The starting design is a 90-residue minibinder that lies against an unannotated protein from Actinomycetes, possibly a single domain of that protein.

Target sequence: MMPILNALTDDSPMLILEPTAGQGQSLVKRLEDLENYLKALEYHPKVGICLDTCHVFAAGHDIAKKGGMKETLDLLVEVAGAERIQLIHANDSMDVCGALKDRHQNIGDGFIGVDPFKELLKHPAVKNAPLILETPGMEPEHGKEVALLKGLRG

Starting design: MSKNMKKAIKLANEIKDILSDIDGDFGEVYKNEFLDKDDDKYYVFQVYNVDYDVDEIGLYEEVGKKKIKDFDLIIDLSSYGILTFVFRRR

Modelled complex:
Amino acid sequence: MMPILNALTDDSPMLILEPTAGQGQSLVKRLEDLENYLKALEYHPKVGICLDTCHVFAAGHDIAKKGGMKETLDLLVEVAGAERIQLIHANDSMDVCGALKDRHQNIGDGFIGVDPFKELLKHPAVKNAPLILETPGMEPEHGKEVALLKGLRG
Amino acid sequence: MSKNMKKAIKLANEIKDILSDIDGDFGEVYKNEFLDKDDDKYYVFQVYNVDYDVDEIGLYEEVGKKKIKDFDLIIDLSSYGILTFVFRRR
């Protein structure tokens, strides 16, 4: 039993698992691996998932191809359940799919491109989850990217 | 500024103070611009320069003691040393 489970109560925050880009000796890279960690956390109702688009791309999930974002989200739903998807980090990538590097790029300027984010924003499993940017730059750049993403959603 | 936003900002700073007491001094709470809906459902804040060796168990226990009523809380610590607070209205 993982010690953190004793701290998870009705009054505690949710514990968020965020699969990494796979750099170094990371424990969770591929979405398929989440099942083992959910088991170790006893599928506690206070455990949720954050999906970072740069991380899954770096780990080898080819969200850049047409339909690839949908396939990746469908896999996450199969492994974890839609109700556990609590937060989305929307980041493009400075590196190619599978590079195991966590270098975020502004939406549309990296190897993922704009179209996969359109697929993301329309997917039923994540359309009600909060989505934030961790892309380079400060307020002016994020404001433009928020406007871009809102336009893609329609 | 809405009453819910004011409550969320106050709570975010209180949680940052708990974190500082556990793991030392960190950056200021920054309100994050997020994409989801333009409604009064979510309030998102980030703290930068967070140490990777954060005592998560201690943080979760101390935050639980606050018995926050108005929000469900998500805490997410990324590998970049960024702590994200998502306050979701109940």

The binder's second strand runs alongside the target strand at M14, while its second helix covers the target's P3, I4, L8 and P13. One binder loop lies across target P130 to I132 and reaches K150 and R153, and another meets target D102 and H104. All structures and binding outcomes here come from computation, not from measurement.

## Positions 38, 75 and 78

In the binder, D38 forms a salt bridge with target K150, I75 packs against target P13, and S78 grazes target E18 and E134. What does D38W+I75D+S78R do?

Computed binding goes down sharply. The binder shifts, W38 rests on target N128, and R78 finds no lasting partner. D75 makes backbone hydrogen bonds with target M14 and I16 but no longer packs on P13. Putting a charge beside that nonpolar ring is one plausible cost.

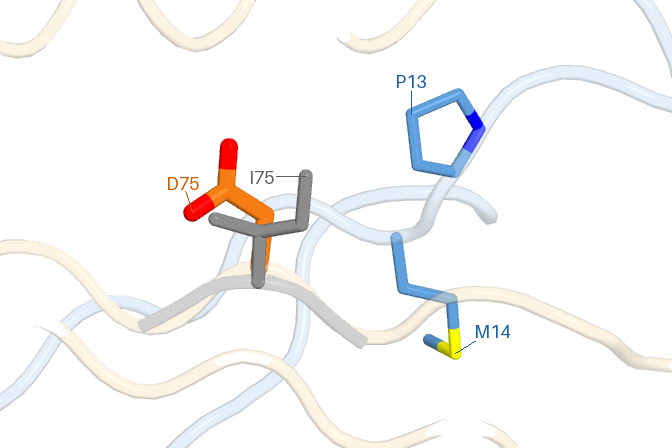
I75D near target P13 and M14, with the old side chain gray, the new one orange and target residues blue. Throughout, dashed lines are the polar contacts of just the one model drawn; the discussion ignores those that don't recur across predictions.

## Positions 60, 63 and 80

Binder Y60 covers target L8 and P13 to L15, V63 touches target P13, and Y80 lies against target D102 and H104. How does Y60N+V63I+Y80S fare?

This variant is predicted to bind more weakly. I63 keeps its contact and S80 hydrogen-bonds to target H55 and D102, but N60 packs only on target M1 and L15. A small polar side chain probably covers this hydrophobic patch poorly.

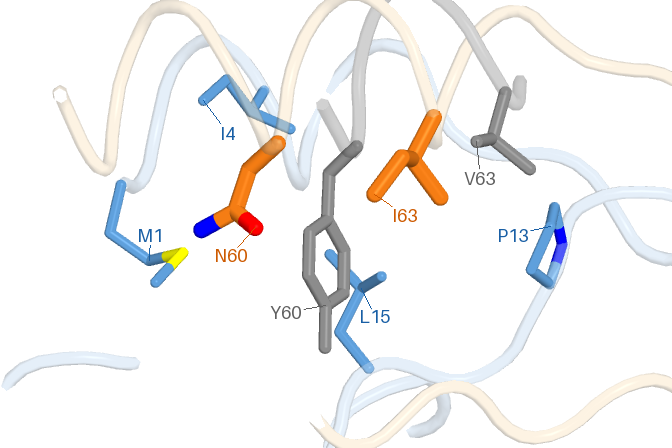
Y60N and V63I among target M1, I4, P13 and L15, with the old binder overlaid on the new pose.

## Positions 36, 67 and 88

The backbone of binder D36 hydrogen-bonds to target R153, K67 forms a salt bridge with target D11, and R88 hydrogen-bonds to target Q86. Does D36N+K67R+R88I help?

Predicted binding is reduced. N36 adds a bond to the backbone of target A129, and R67 bonds to target A7, T9 and S12. However, the salt bridge goes, I88 has no steady partner, and binder I57 loses its packing. These losses may outweigh the new hydrogen bonds.

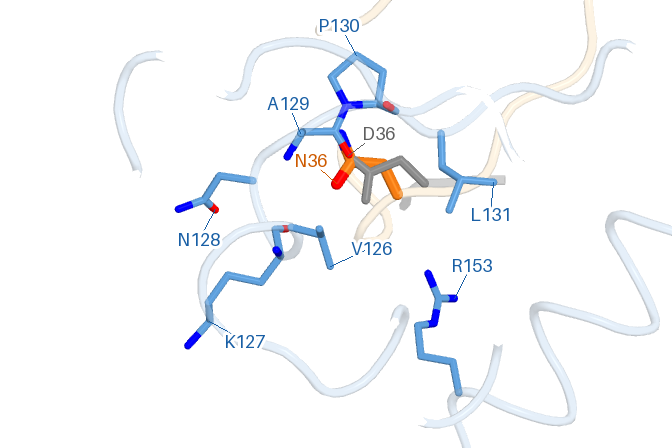
D36N beside target V126 to L131 and R153.

## Positions 33, 38 and 64

Binder E33 sits near the like charge of target E139, D38 pairs with target K150, and G64 brushes target D11 and S12. What follows from E33D+D38M+G64A?

Predicted binding is essentially unchanged, and the variant is not kept. In a shifted pose, M38 loses touch with the target, D33 takes over the bridge to K150, and A64 packs on target P13. Gains and losses seem to cancel.

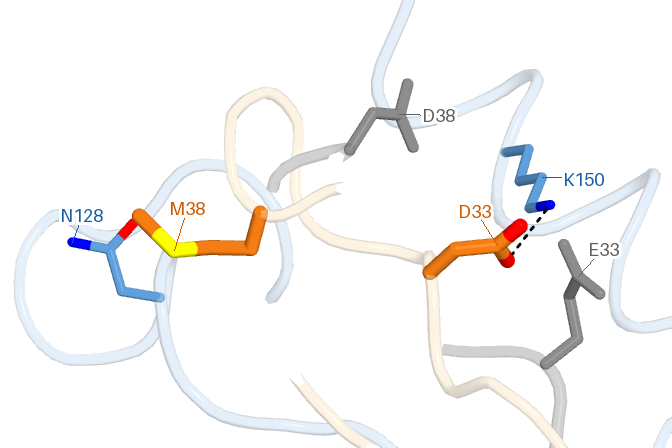
E33D and D38M near target N128 and K150, with the old binder overlaid on the new pose.

## Positions 42 and 46

On the binder's first strand, Y42 packs on target P130 and hydrogen-bonds to the backbone of target N128, while Q46 only skims target I132 and E134. How does Y42V+Q46T compare?

The pair is predicted to be harmful. V42 still touches P130, T46 holds no contact, and the binder moves. Valine lacks tyrosine's reach and hydroxyl, so the missing bond to N128 may contribute.

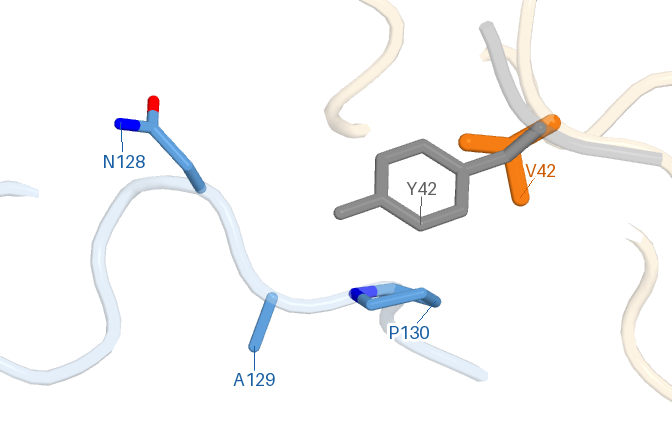
Y42V beside target N128, A129 and P130.

## Positions 37 and 76

Binder K37 hydrogen-bonds to target N128. Binder D76 packs on target I16 and L87 and bonds to H89, but lies near the target's negatively charged E18. What is the effect of K37N+D76S?

Computed binding goes down. N37 has no stable contact, and S76 keeps only I16. Serine removes the repulsion but may be too short to engage the surrounding polar groups.

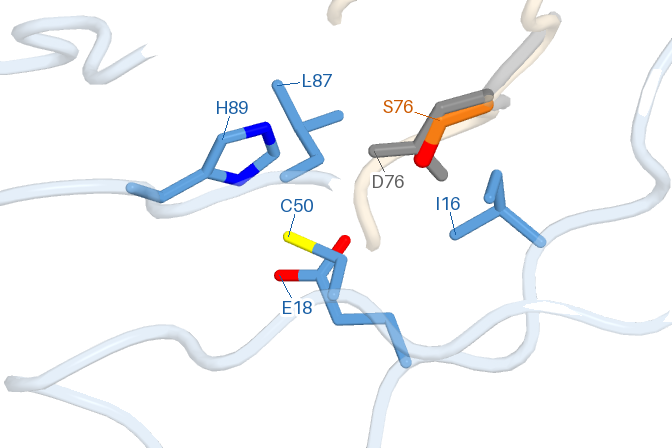
D76S among target I16, E18, C50, L87 and H89.

## Positions 32 and 74

Binder N32 barely reaches target I132 and L133, and I74, on the second strand, packs against target M14 and I16. What happens with N32L+I74L?

Predicted binding is improved, and this variant becomes the best design so far. L32 remains marginal, while L74 adds contact with target Q86. Its neighbour I75 gains backbone hydrogen bonds with target M14 and I16, and binder Q46 bonds to target E134. Leucine's different branching may let the strands pair more closely, though neither mutation is tested alone.

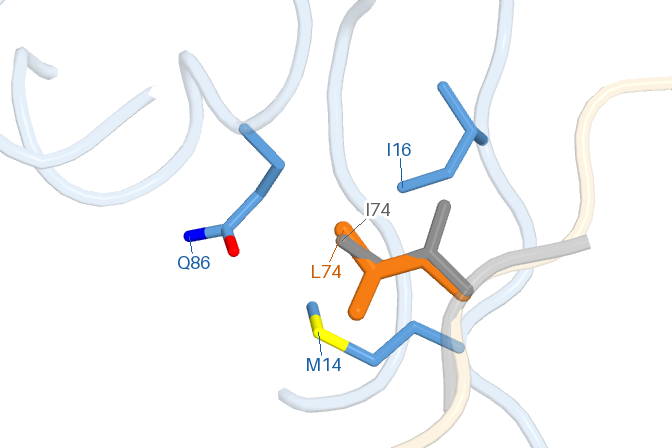
I74L against target M14, I16 and Q86.

## Positions 60 and 80

In this new background, binder Y60 spans target I4, L8 and P13 to L15, while Y80 hydrogen-bonds to target Q23 and packs on D102. Is Y60L+Y80R an advance?

The variant is predicted to bind more weakly. R80 forms a salt bridge with D102, but L60 retains only L15. Since asparagine also leaves much of this patch uncovered, position 60 probably needs breadth as well as hydrophobicity.

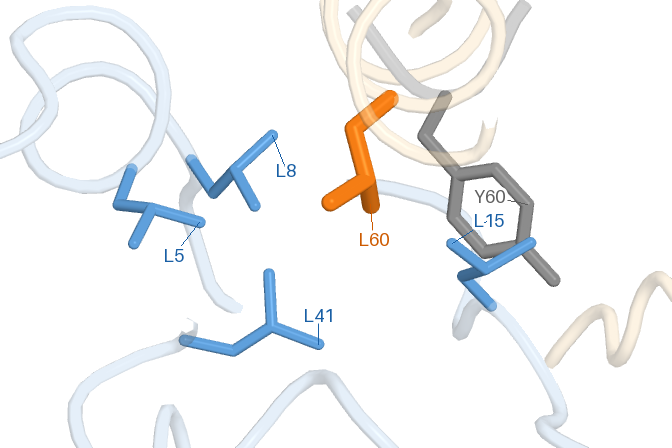
Y60L near target L5, L8, L15 and L41, with the old binder overlaid on the new pose.

## Positions 56 and 64

On the binder's second helix, E56 hardly touches target I4 and L15, and G64 just skirts target D11 to P13. What does E56Y+G64W bring?

It is predicted to be very harmful. Y56 packs on L15, and W64 on target A7, L8, S12 and P13. Yet binder I75 loses its contact with P13 and its backbone bond to target I16. The added bulk may pry the paired strands apart.

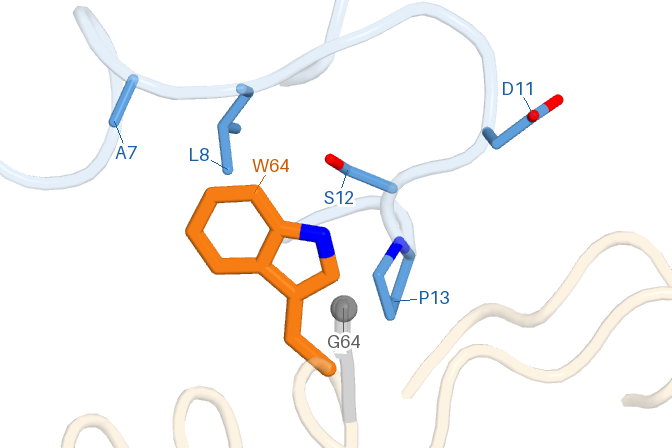
G64W among target A7, L8, D11, S12 and P13.

## Positions 32, 36 and 80

Binder L32 and D36 make only glancing contact with target I132 and R153, respectively, and Y80 meets target Q23 and D102. How does L32V+D36S+Y80R turn out?

Computed binding goes up, and all three mutations are carried forward. V32 packs on I132, while S36 touches target P130 and bonds to R153 through its backbone. R80 bridges to the acidic D102 and packs on target H104. Its presence here suggests that Y60L caused the earlier decline, although credit for this gain cannot be divided.

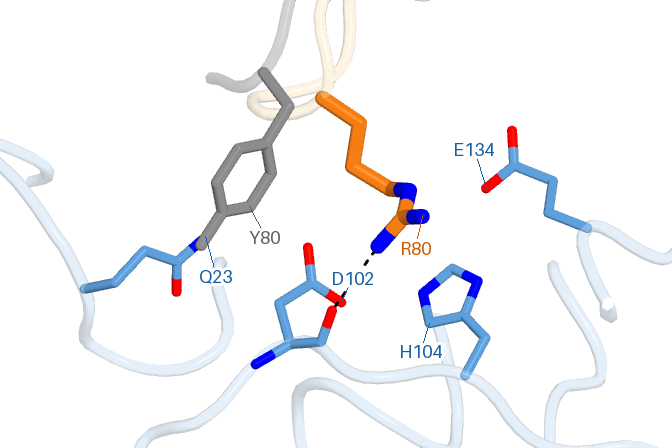
Y80R near target Q23, D102, H104 and E134.

## Positions 34, 75 and 76

Binder F34 sits loosely by target P130 to I132 and V146. Binder I75 packs on target P13 and pairs with the target strand, while D76 bonds to target H89 but still faces E18. What comes of F34V+I75M+D76N?

This variant is predicted to bind more tightly and becomes the best design so far. V34 packs on P130 and I132, and M75 preserves isoleucine's contacts. N76 hydrogen-bonds to E18 and the backbone of target I16. The neutral amide plausibly turns repulsion into attraction, with reach that serine lacks.

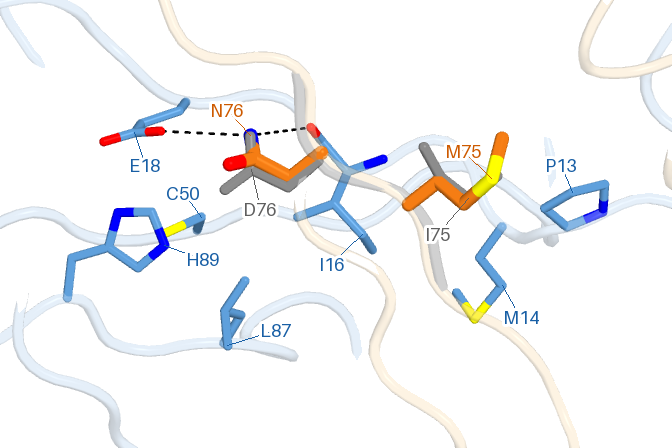
D76N and I75M among target P13, M14, I16, E18, C50, L87 and H89.

## Positions 36 and 61

Binder S36 bonds through its backbone to target R153, and E61 packs on target A7. Does S36T+E61D make a difference?

Predicted binding is greatly reduced. T36 touches target P130 but lacks the R153 bond, the shorter D61 no longer holds A7, and binder N76 loses its bond to target E18. These losses may add up, but do not fully explain so large a fall.

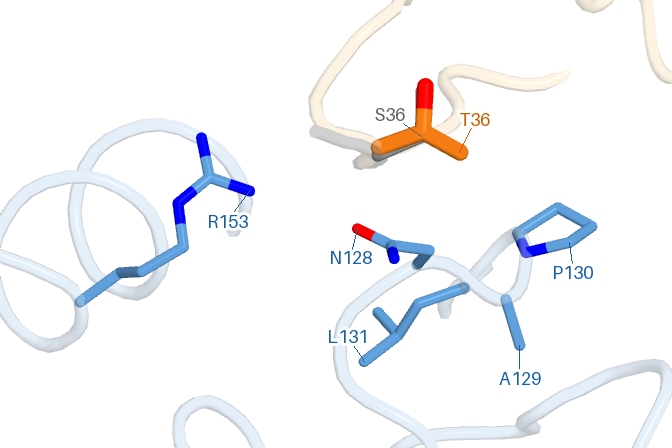
S36T beside target N128 to L131 and R153.

## Positions 44, 57 and 61

Binder V44 rests on target I132, I57 on target P3 and I4, and E61 on target A7. How does V44M+I57M+E61I perform?

Computed binding drops steeply. M44 adds target L87, M57 trades P3 for target L5, and I61 scarcely reaches A7. Both replacements of E61 weaken that contact, which may matter, but the contacts leave the size of the drop unexplained.

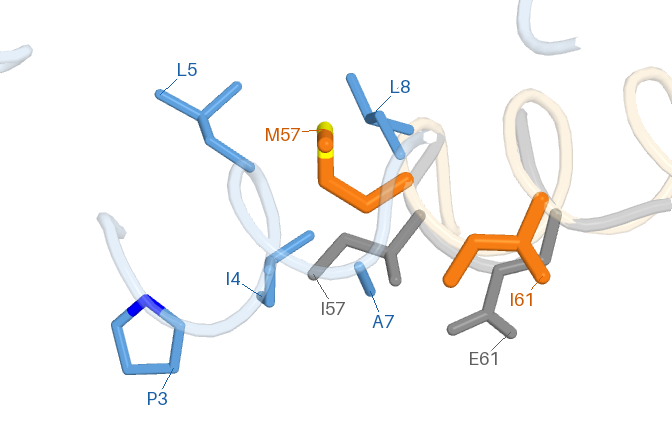
I57M and E61I near target P3, I4, L5, A7 and L8.

## Positions 39 and 73

Binder D39 forms a salt bridge with target K150, while L73 packs on target P13 and shares a backbone hydrogen bond with M14. What does D39E+L73Y do?

The variant is predicted to bind much more weakly. E39 bridges to both K150 and target R153, but Y73 loses the backbone bond. The pose shifts, and the binder lets go of target P3, A7 and D11. The ring may be too bulky beside P13.

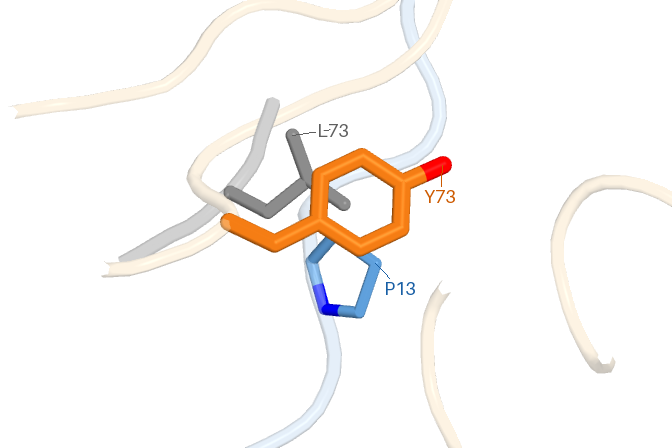
L73Y beside target P13.

## Positions 42, 48 and 73

Binder Y42 meets target N128 and P130, Y48 packs on target M138, and L73 contacts target P13 and M14. And what of Y42F+Y48N+L73F?

Together they are predicted to be very harmful. F42 cannot hydrogen-bond to N128, and N48 leaves M138. F73 keeps leucine's contacts, but binder I57 comes off target P3 and I4. A ring at 73 may displace the helix, though either lost tyrosine could also be responsible.

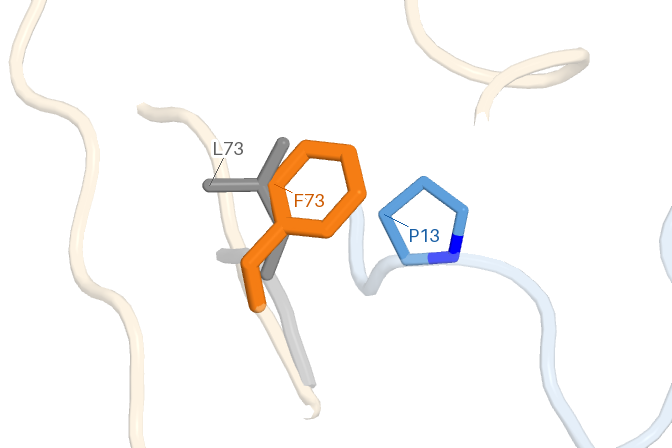
L73F beside target P13.

## Positions 57 and 60

Binder I57 packs on target P3 and I4, and Y60 on target I4, L8, P13 and L15. How does I57A+Y60F compare?

The pair is predicted to be harmless, with no clear gain, and is not adopted. A57 keeps both contacts, and F60 covers the same patch plus target M14. The ring at 60 appears to matter more than its hydroxyl.

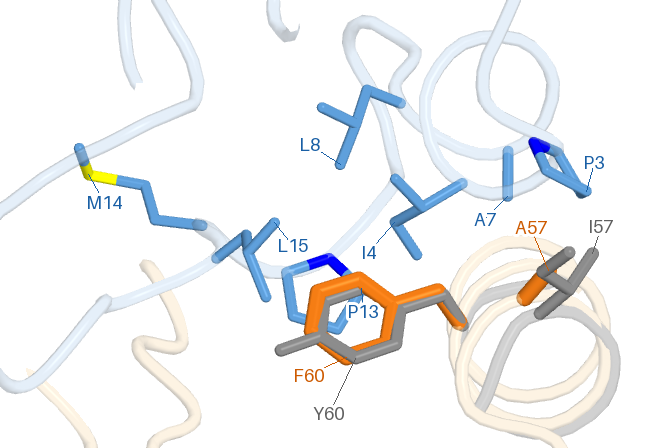
Y60F and I57A against target P3, I4, A7, L8 and P13 to L15.

## Positions 30, 37 and 74

Binder Y30 has no lasting target contact, K37 grazes target K127, N128 and R153, and L74 packs on target M14, I16 and Q86. What results from Y30E+K37A+L74K?

Predicted binding is reduced. E30 makes no steady contact either, and A37 touches N128. K74 keeps the packing and hydrogen-bonds to Q86, while binder R88 loses its own bond there. A charge may be poorly suited to lying against M14 and I16.

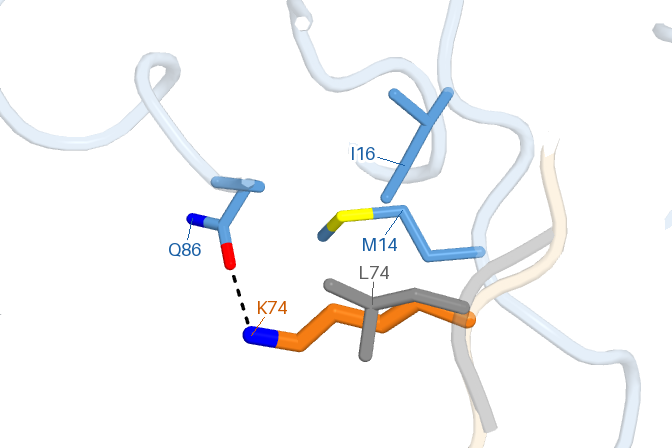
L74K against target M14, I16 and Q86.

## What this target wants

The best design overall is the variant made with F34V+I75M+D76N. Relative to the start it carries N32V+F34V+D36S+I74L+I75M+D76N+Y80R, and it is predicted to bind far more tightly, with a confidently modelled interface.

Final design: MSKNMKKAIKLANEIKDILSDIDGDFGEVYKVEVLSKDDDKYYVFQVYNVDYDVDEIGLYEEVGKKKIKDFDLLMNLSSRGILTFVFRRR

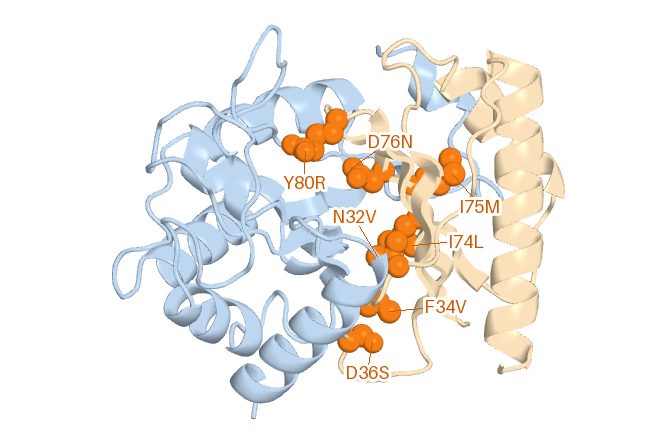
The whole final complex, with the target pale blue, the binder pale orange and side chains that differ from the start as orange spheres.

Because mutations always come in groups, single-position preferences are inferences. The predictions favor a binder strand paired with target M14 and I16, with nonpolar, nonaromatic side chains at binder positions 73 to 75 and a neutral amide at 76 facing target E18. On the helix, they favor an aromatic ring at 60 over the target's hydrophobic patch, glutamate at 61 and a small residue at 64.

Around target P130 and I132, they favor valines at binder positions 32, 34 and 44, serine at 36 and tyrosine at 42. Complementary charges complete the interface: a binder acid near target K150, K67 by target D11 and R80 by target D102. The predictions argue against charges at binder positions 74 and 75, smaller side chains at 60, and bulky rings at 64 or 73, where extra size may disturb the strand pairing or the seating of the helix.